Designing an antibody against an ArnR1-like winged helix-turn-helix protein

The binder covers a mostly helical face of its target, together with a short loop and part of the neighbouring strands. The target is an ArnR1-like winged helix-turn-helix domain-containing protein from Sulfolobaceae, and the binder is an antibody Fv. Every structure and outcome here is a model's prediction, untested by experiment.

Target sequence: MSRKRNRMEIIANILEECKGGIKKTRLMYKTNLSYRLFCKYTRLLEKKGLITFVDNEYRLTAKGYDYLNRVKEYINLLKKLKEMRESLEDLKDEKQLIKR

Starting antibody: VH: QVQLLESGGKLVKPGGSLRLSCAASGFTISDSEMIWIRQAPGKGLEWISYISSSNDGTIYADSLMGRFTISRDNAKNSLYLQMNSLRTEDTAVYYCARVDIDDDEDDDELNPFYHWGQGTLVTVSS VL: DIVMTQSPLSLPVTPGEPASISCRSSQSLVSSNGYSALEWYLQKPGQSPQLLIYLASKRLSGVPDRFSGSGSGTDFTLKISRVEAEDAGVYYCMQDKNPPLTFGGGTKVEIK

A model of the two together, with the target as the first chain:
């Protein structure tokens, strides 16, 4: 798995969990992040204006909702692209076997 | 050069209060994730509390039962730990530390370490 | 809380001989990035702890290559291939997976 793809999946998970507001420790638990990774990602996402910390909870901003939707669409397109590539390679292998 | 210097540790009677200070130099405390850790004499290390750089979010060890408060003063570039209702079990060397968080977006194998101060001794005894 | 159990508690060692320290966690330390959130520290007398190994097996820059970390999940080992006099002190493992951050009880390495 690509390192950049894994980061996007981690970010998408954080943003998704922030939709309804979430306490810091609960967010860390639900995203299965180490303490330092959690600090890195939440700091990054706050600086980019995608999440905010209000009333002792992380919450998704309007910009965060938009970014989350785009990231999820991108991840889904990558999955579809990978499936299409695998389907075409299976067909190539099948044709090669048939021809000899 | 990153430096952290704790101060304020002294002898205090049970039930008393004490405020510890941690002066930072070589970095800006308002841009940093900061923690307090303690070590009882002859014992291991125990994490106490955390304060977020951007929003003053805090986390405390459950064992503290709301007796300690972490805070900072950005103008003085200093971190504080207010300790109330002190118990003999709180006798320890108290360290402040900066969480070193790498801003490299591409590297989840992050810069891993905390910058530690030298510690200040708090003794809680009759 | 994640409980960290170290062994042995005391490790007398002859200079030039290998040393091995074990650390076990009560829960898996594997995080979303696939690595184990496990660190090894050395605390020399009168000093604050200093980091040696992070992510279970990665050596911090400047740490001698005689130090190596291994393990994943719940079982971890720190090895010193040939112990030197300056390696004396108390070694701690620490989990950075979930607050509260917790440490092992320590292993006192003494040079004989």
């Amino acid at each position: 798995m690509s390192r950049k793809r894994n980061r996007m999946e981690i970010i998408a998970n954080i943003l998704e969990e922030c939709k309804g507001g979430i306490k810091k420790t609960r967010l860390m638990y639900k995203t299965n992040l180490s303490y330092r990774l959690f600090c890195k990602y939440t700091r990054l996402l706050e600086k980019k204006g995608l999440i905010t910390f209000v009333d002792n909870e992380y919450r998704l901003t309007a910009k965060g909702y938009d970014y989350l939707n785009r990231v999820k669409e991108y991840i889904n397109l990558l999955k579809k692209l990978k499936e299409m590539r695998e389907s075409l390679e299976d067909l190539k292998d099948e044709k090669q076997l048939i021809k000899r | 050069q990153v430096q952290l210097l704790e101060s304020g540790g002294k002898l205090v009677k049970p039930g008393g209060s004490l405020r510890l200070s941690c002066a930072a130099s070589g970095f800006t405390i308002s841009d940093s994730e900061m923690i307090w850790i303690r070590q009882a004499p002859g014992k291991g290390l125990e994490w106490i509390s955390y304060i977020s750089s951007s929003n003053d979010g805090t986390i405390y060890a459950d064992s503290l039962m709301g007796r300690f408060t972490i805070s900072r003063d950005n103008a003085k570039n200093s971190l504080y730990l207010q300790m109330n209702s002190l118990r003999t079990e709180d006798t320890a060397v108290y360290y402040c530390a900066r969480v070193d968080i790498d801003d490299d977006e591409d590297d989840d194998e992050l810069n891993p370490f905390y910058h530690w101060g030298q510690g200040t001794l708090v003794t809680v005894s009759s | 809380d994640i409980v960290m159990t170290q062994s042995p508690l005391s490790l007398p060692v002859t200079p030039g001989e290998p040393a091995s320290i074990s650390c076990r966690s009560s829960q898996s330390l594997v995080s979303s990035n696939g690595y184990s959130a496990l660190e090894w520290y050395l605390q020399k007398p009168g000093q604050s702890p200093q980091l040696l190994i992070y992510l279970a097996s990665k050596r911090l820059s400047g740490v001698p290559d005689r130090f190596s970390g291994s393990g994943s999940g719940t079982d971890f080992t720190l090895k010193i291939s040939r112990v030197e006099a300056e390696d004396a002190g108390v070694y701690y493992c620490m989990q950075d997976k979930n607050p509260p951050l917790t440490f092992g009880g320590g292993t006192k390495v003494e040079i004989k």

Residues are numbered sequentially along each chain. Each round is compared with the baseline, the best design so far. The first baseline is the starting antibody, which has no reliable modelled position on the target.

Round 1. Q: What is the predicted effect on binding of changing heavy-chain glutamate 109 to tryptophan? A: Negligible. Neither version of this CDR-H3 residue gives a dependable complex, so there are no contacts to compare. Glu109 stays.

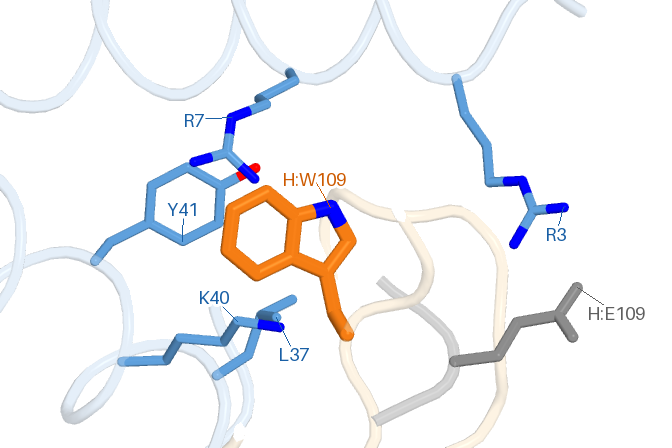
Heavy-chain glutamate 109 to tryptophan near target Arg3, Arg7, Leu37, Lys40 and Tyr41, with the old side chain gray, the new one orange and target residues blue. Each close-up shows one of several predicted models, with close polar atoms joined by dashes; the text follows the consensus of the predictions, so the two can differ.

Round 2. Q: Is changing light-chain serine 31 to tryptophan expected to weaken binding? A: Yes. The antibody's placement is uncertain with either residue in CDR-L1, so contacts cannot explain the decline. The change is dropped.

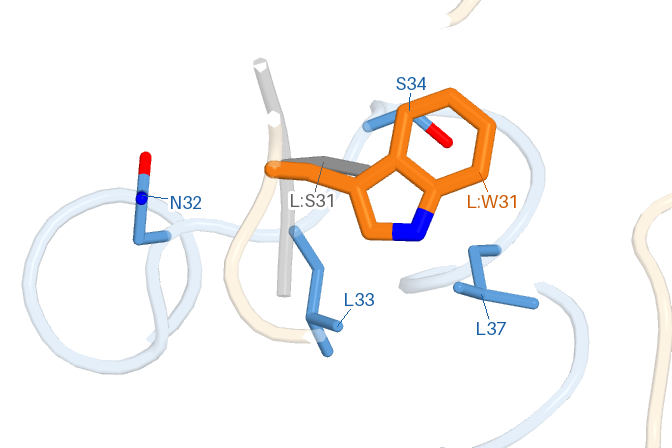
Light-chain serine 31 to tryptophan, with target Asn32, Leu33, Ser34 and Leu37.

Round 3. Q: Is light-chain serine 32 to valine a predicted upgrade over the baseline? A: Yes, it's an upgrade. A well-defined complex appears, in which this CDR-L1 valine rests against target Ile10 and Asn32 and forms a backbone-to-backbone hydrogen bond with the latter. A small hydrophobic side chain probably suits Ile10 better than a hydroxyl does. Val32 joins the baseline.

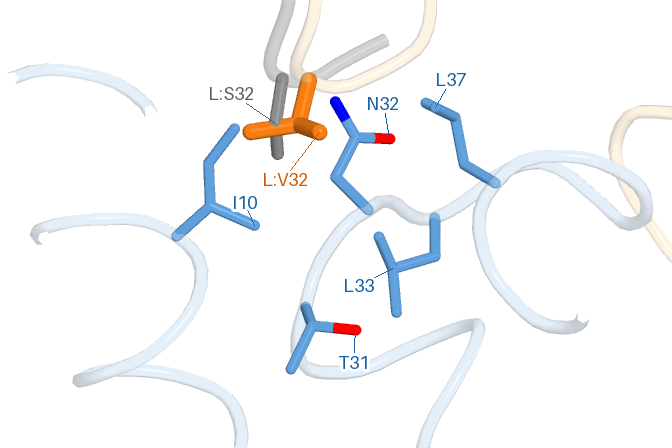
Light-chain serine 32 to valine, with target Ile10, Thr31, Asn32, Leu33 and Leu37.

Round 4. Q: What verdict describes the predicted result of heavy-chain serine 54 to leucine plus light-chain proline 99 to valine? A: Improvement. In CDR-H2, Leu54 trades serine's hydrogen bond to target Glu46 for packing against Arg43, Glu46 and Lys47, whose carbon stems offer nonpolar surface. In CDR-L3, Val99 keeps proline's contacts with target Thr25 and Met28, reaches Tyr35, and hydrogen-bonds to Tyr29 through its backbone. Either change could be responsible, and both are kept.

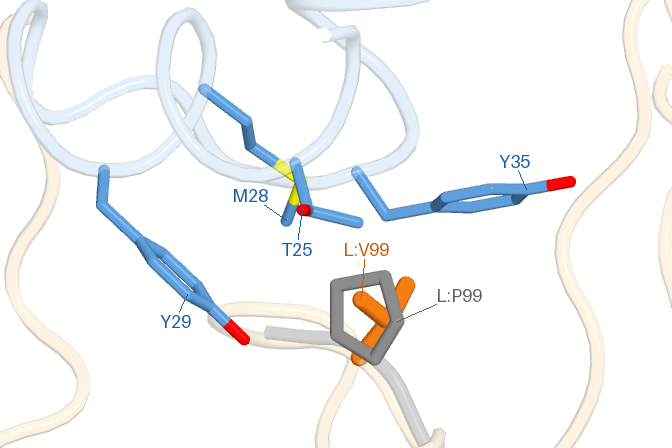
Light-chain proline 99 to valine, with target Thr25, Met28, Tyr29 and Tyr35.

Round 5. Q: Should light-chain leucine 101 to lysine bind worse, according to the model? A: Yes, far worse. Leu101 in CDR-L3 lies against target Tyr35, and with lysine the antibody can no longer be placed reliably. The likely cost is replacing a hydrophobic contact with a positive charge close to target Arg36. Leucine stays.

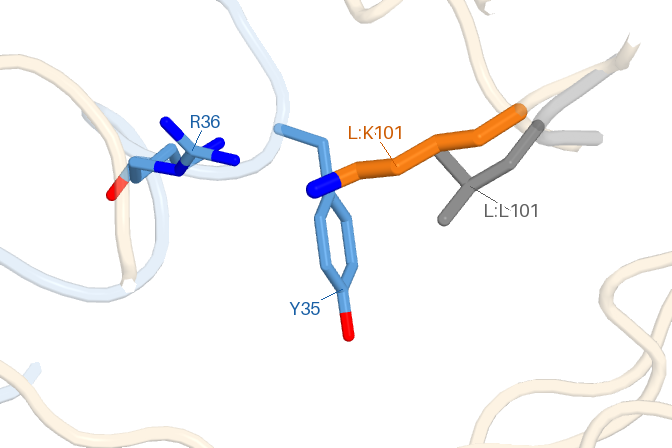
Light-chain leucine 101 to lysine, overlaid on the baseline complex, with target Tyr35 and Arg36.

Round 6. Q: Does heavy-chain asparagine 55 to tryptophan upgrade predicted binding? A: No, it's a downgrade. Asn55 in CDR-H2 hydrogen-bonds to target Glu46 and Tyr58 and touches Phe53, whereas tryptophan only leans on Lys24. Heavy-chain Ile59 also loses target Thr25, and heavy-chain Glu105 loses Leu44 and a salt bridge to Lys48. The ring apparently cannot replace the amide's bonds, and Asn55 remains.

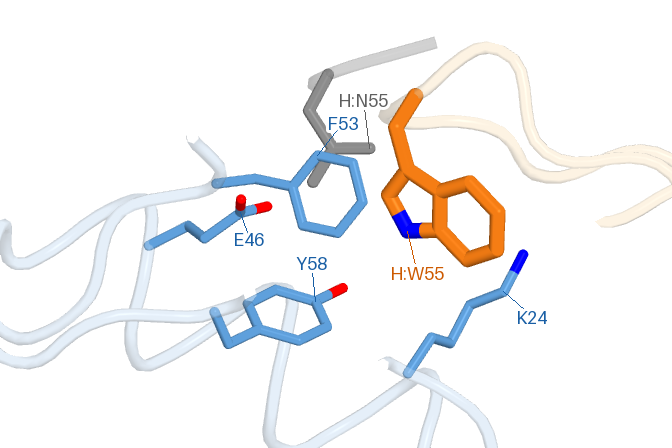
Heavy-chain asparagine 55 to tryptophan, with target Lys24, Glu46, Phe53 and Tyr58.

Round 7. Q: What is the computed consequence of combining heavy-chain asparagine 55 to threonine, heavy-chain glutamate 109 to threonine and light-chain valine 99 to proline? A: A large decline. No trustworthy complex remains. The set removes Asn55's hydrogen-bonding amide, alters Glu109, which only grazed target Arg3, and restores a proline that cannot donate a backbone hydrogen bond. Their separate costs are unknown, and none is kept.

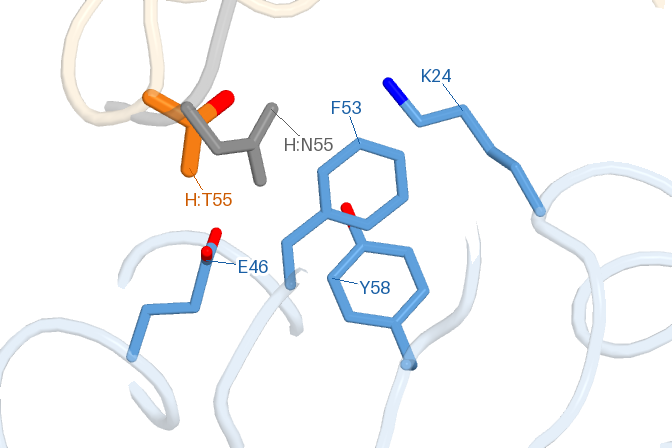
Heavy-chain asparagine 55 to threonine, with target Lys24, Glu46, Phe53 and Tyr58.

Round 8. Q: Is binding predicted to worsen with three heavy-chain changes, tyrosine 50 to tryptophan, glycine 57 to aspartate and aspartate 103 to phenylalanine? A: Yes, greatly. The binding position becomes uncertain. In CDR-H2, Tyr50 had rested on target Tyr35 and Cys39, and Gly57 had skimmed Lys24 and Phe53. In CDR-H3, Asp103 had formed a salt bridge with Arg43. Crowding, the lost charge or both may be to blame. The baseline stands.

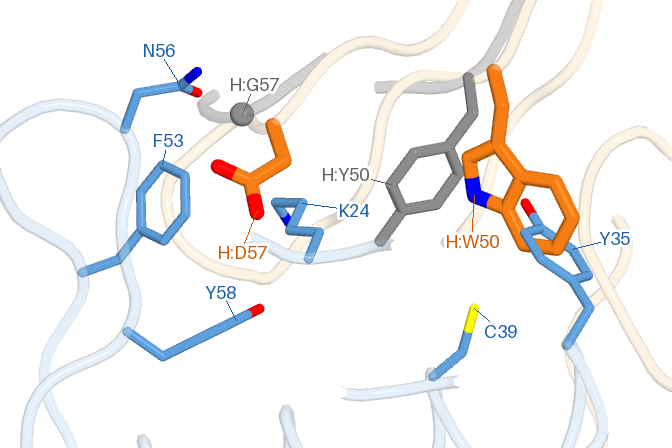
Heavy-chain tyrosine 50 to tryptophan and glycine 57 to aspartate, overlaid on the baseline complex, with target Lys24, Tyr35, Cys39, Phe53, Asn56 and Tyr58.

Round 9. Q: Are heavy-chain aspartate 107 to glutamine, light-chain serine 31 to tyrosine and light-chain glutamate 39 to arginine together a predicted upgrade? A: No, a steep downgrade. The model finds no convincing placement. Previously, Asp107 had a backbone hydrogen bond to target Lys40, Ser31 touched Ser34, and Glu39 formed a salt bridge with Arg36. Setting arginine opposite arginine is a plausible cause, though it is not tested alone. All three are discarded.

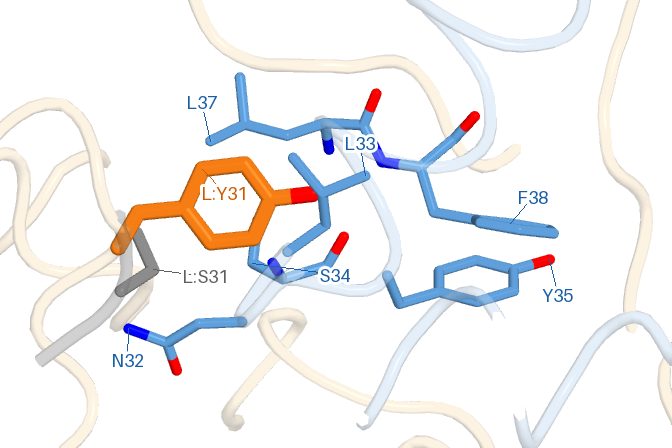
Light-chain serine 31 to tyrosine, overlaid on the baseline complex, with target Asn32, Leu33, Ser34, Tyr35, Leu37 and Phe38.

Round 10. Q: What does light-chain serine 31 to tyrosine alone do to predicted binding? A: Decline. Tyrosine extends serine's contact with target Ser34 to Leu33 and Leu37, but light-chain Asn33 loses its own contact with Leu37. Together with round 2, this suggests that the site tolerates large rings poorly. The milder drop also implies that round 9's other changes added harm. Tyrosine is not adopted.

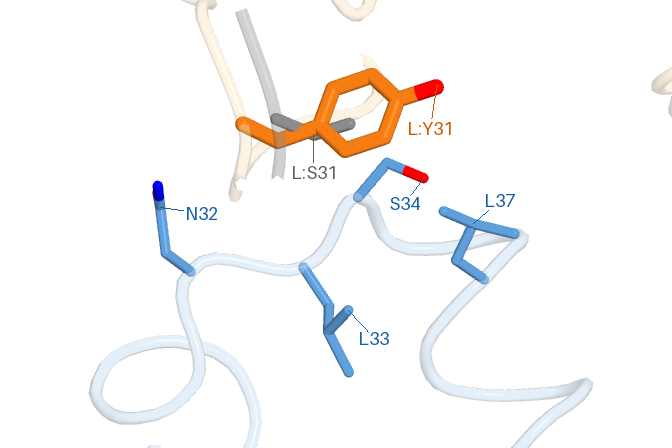
Light-chain serine 31 to tyrosine, with target Asn32, Leu33, Ser34 and Leu37.

Round 11. Q: Is light-chain aspartate 96 to glutamate expected to bind worse? A: No, better. This CDR-L3 residue keeps its backbone-to-backbone bond with target Tyr35. It exchanges a salt bridge with Arg36 for packing against that residue, plus hydrogen bonds to Ser34 and the backbones of Tyr35 and Arg36. The extra carbon probably brings the carboxylate within reach of these partners. Although heavy-chain Glu105 loses target Leu44 and Lys48, Glu96 enters the baseline.

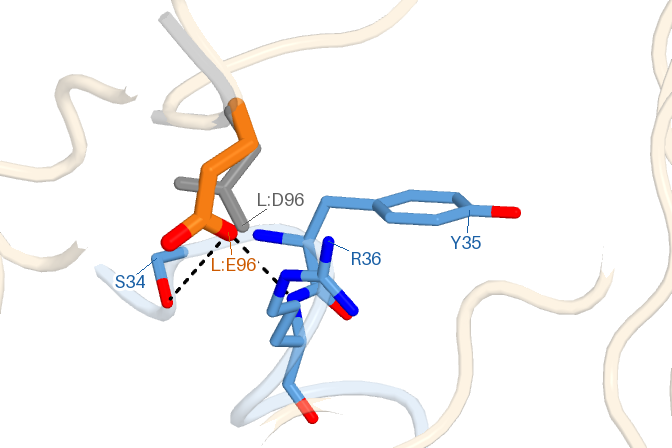
Light-chain aspartate 96 to glutamate, with target Ser34, Tyr35 and Arg36.

Round 12. Q: Is heavy-chain aspartate 106 to tyrosine an upgrade in the model? A: No, it's a sideways move. Aspartate brushes target Arg3 and Arg7, and tyrosine adds only a glancing contact with Lys4. This CDR-H3 position seems too peripheral for the swap to matter, and Asp106 stays.

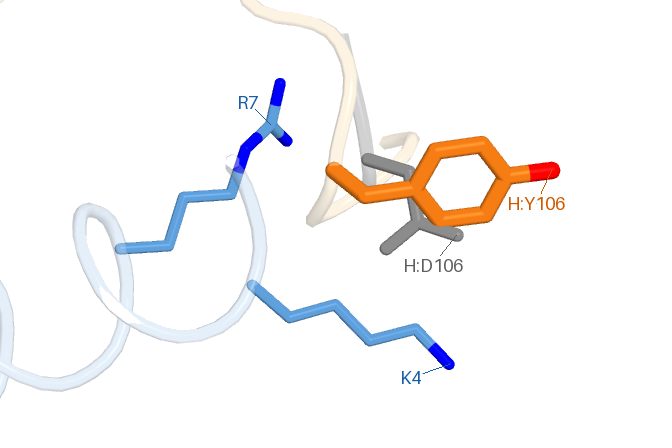
Heavy-chain aspartate 106 to tyrosine, with target Lys4 and Arg7.

Round 13. Q: What word sums up the prediction for heavy-chain serine 52 to alanine, heavy-chain glutamate 105 to serine and light-chain serine 31 to alanine? A: Improvement. Like the serines they replace, Ala52 grazes target Lys24 and Ala31 touches Ser34. Position 105 in CDR-H3 gives up packing and a backbone hydrogen bond with target Arg7, bonding through its backbone to Lys40 instead. These contacts do not clearly explain the gain or single out one change. All three carry forward.

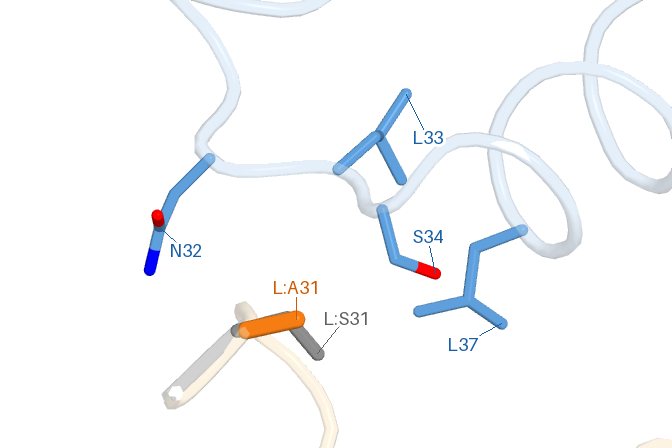
Light-chain serine 31 to alanine, with target Asn32, Leu33, Ser34 and Leu37.

Round 14. Q: Will heavy-chain serine 53 to aspartate with light-chain valine 30 to tyrosine weaken modelled binding? A: Yes, sharply. Serine scarcely reached target Arg43, while Asp53 packs against it and forms a salt bridge. However, heavy-chain Asp100 loses its own bridge to Arg43, suggesting competition. Tyr30, like valine, only brushes target Asn32. Heavy-chain Leu110 gains contact with target Lys40, and heavy-chain Tyr114 with Arg36, evidently without compensating. Neither change is kept.

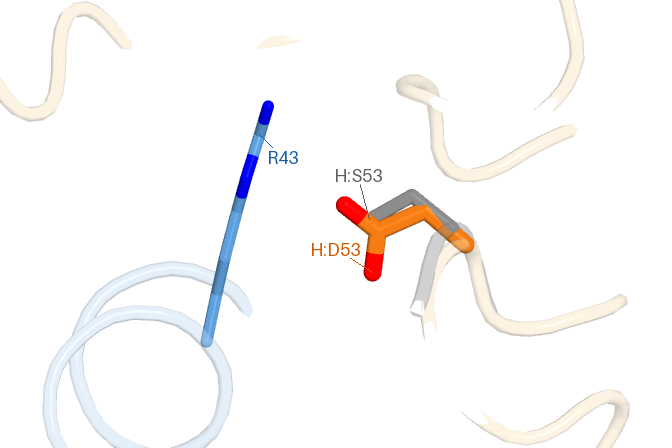
Heavy-chain serine 53 to aspartate, with target Arg43.

Round 15. Q: Do three light-chain changes, glutamate 39 to aspartate, lysine 97 to serine and asparagine 98 to isoleucine, make a predicted upgrade? A: No, a large downgrade. Asp39 retains the salt bridge with target Arg36, and position 98 still only skims Met28. Ser97 loses lysine's hydrogen bond to target Asn32, leaving faint contacts. Heavy-chain Asp100 loses its bridge to Arg43, and heavy-chain Ile101 and Pro112 slip off Arg36. Despite new contacts elsewhere, this rearrangement appears costly, though it cannot be traced to one change. The baseline is unchanged.

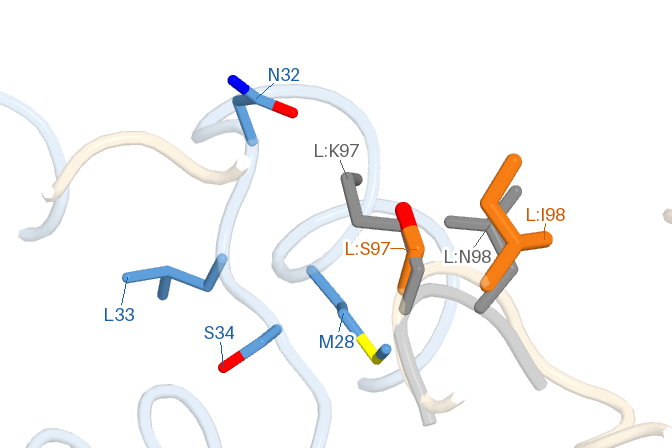
Light-chain lysine 97 to serine and asparagine 98 to isoleucine, with target Met28, Asn32, Leu33 and Ser34.

The best design is the baseline from round 13, predicted to bind far better than the start and with a confidently modelled interface. It carries heavy-chain Ala52, Leu54 and Ser105, and light-chain Ala31, Val32, Glu96 and Val99.

Final antibody: VH: QVQLLESGGKLVKPGGSLRLSCAASGFTISDSEMIWIRQAPGKGLEWISYIASLNDGTIYADSLMGRFTISRDNAKNSLYLQMNSLRTEDTAVYYCARVDIDDDSDDDELNPFYHWGQGTLVTVSS VL: DIVMTQSPLSLPVTPGEPASISCRSSQSLVAVNGYSALEWYLQKPGQSPQLLIYLASKRLSGVPDRFSGSGSGTDFTLKISRVEAEDAGVYYCMQEKNVPLTFGGGTKVEIK

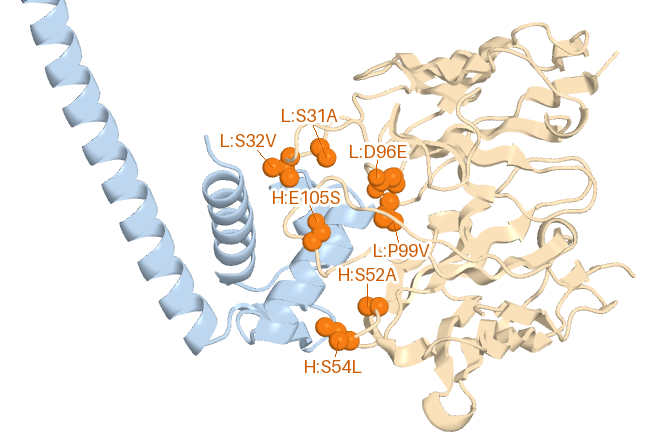
The whole final complex, with the target pale blue, the antibody pale orange and side chains that differ from the start as orange spheres.

What does this target want from a binder? The predictions favor well-placed acids around its basic residues: light-chain Glu39 at target Arg36, heavy-chain Asp100 at Arg43, and heavy-chain Asp103 at Arg43 and Lys47. They favor glutamate at light-chain 96 to hydrogen-bond with target Ser34 through Arg36, and asparagine at heavy-chain 55 for Glu46 and Tyr58.

They also favor moderately sized hydrophobic side chains, most clearly light-chain Val32 against target Ile10 and light-chain Leu101 against Tyr35. Heavy-chain Leu54 and light-chain Val99 are supported as a pair, while heavy-chain Ile101, Leu110 and Pro112 surround target Arg36.

The predictions argue against large rings at light-chain 31 or heavy-chain 55, and against lysine at light-chain 101. Combined changes also cast doubt on reversing the charge at light-chain 39, crowding another acid onto target Arg43, and removing light-chain Lys97's bond to target Asn32.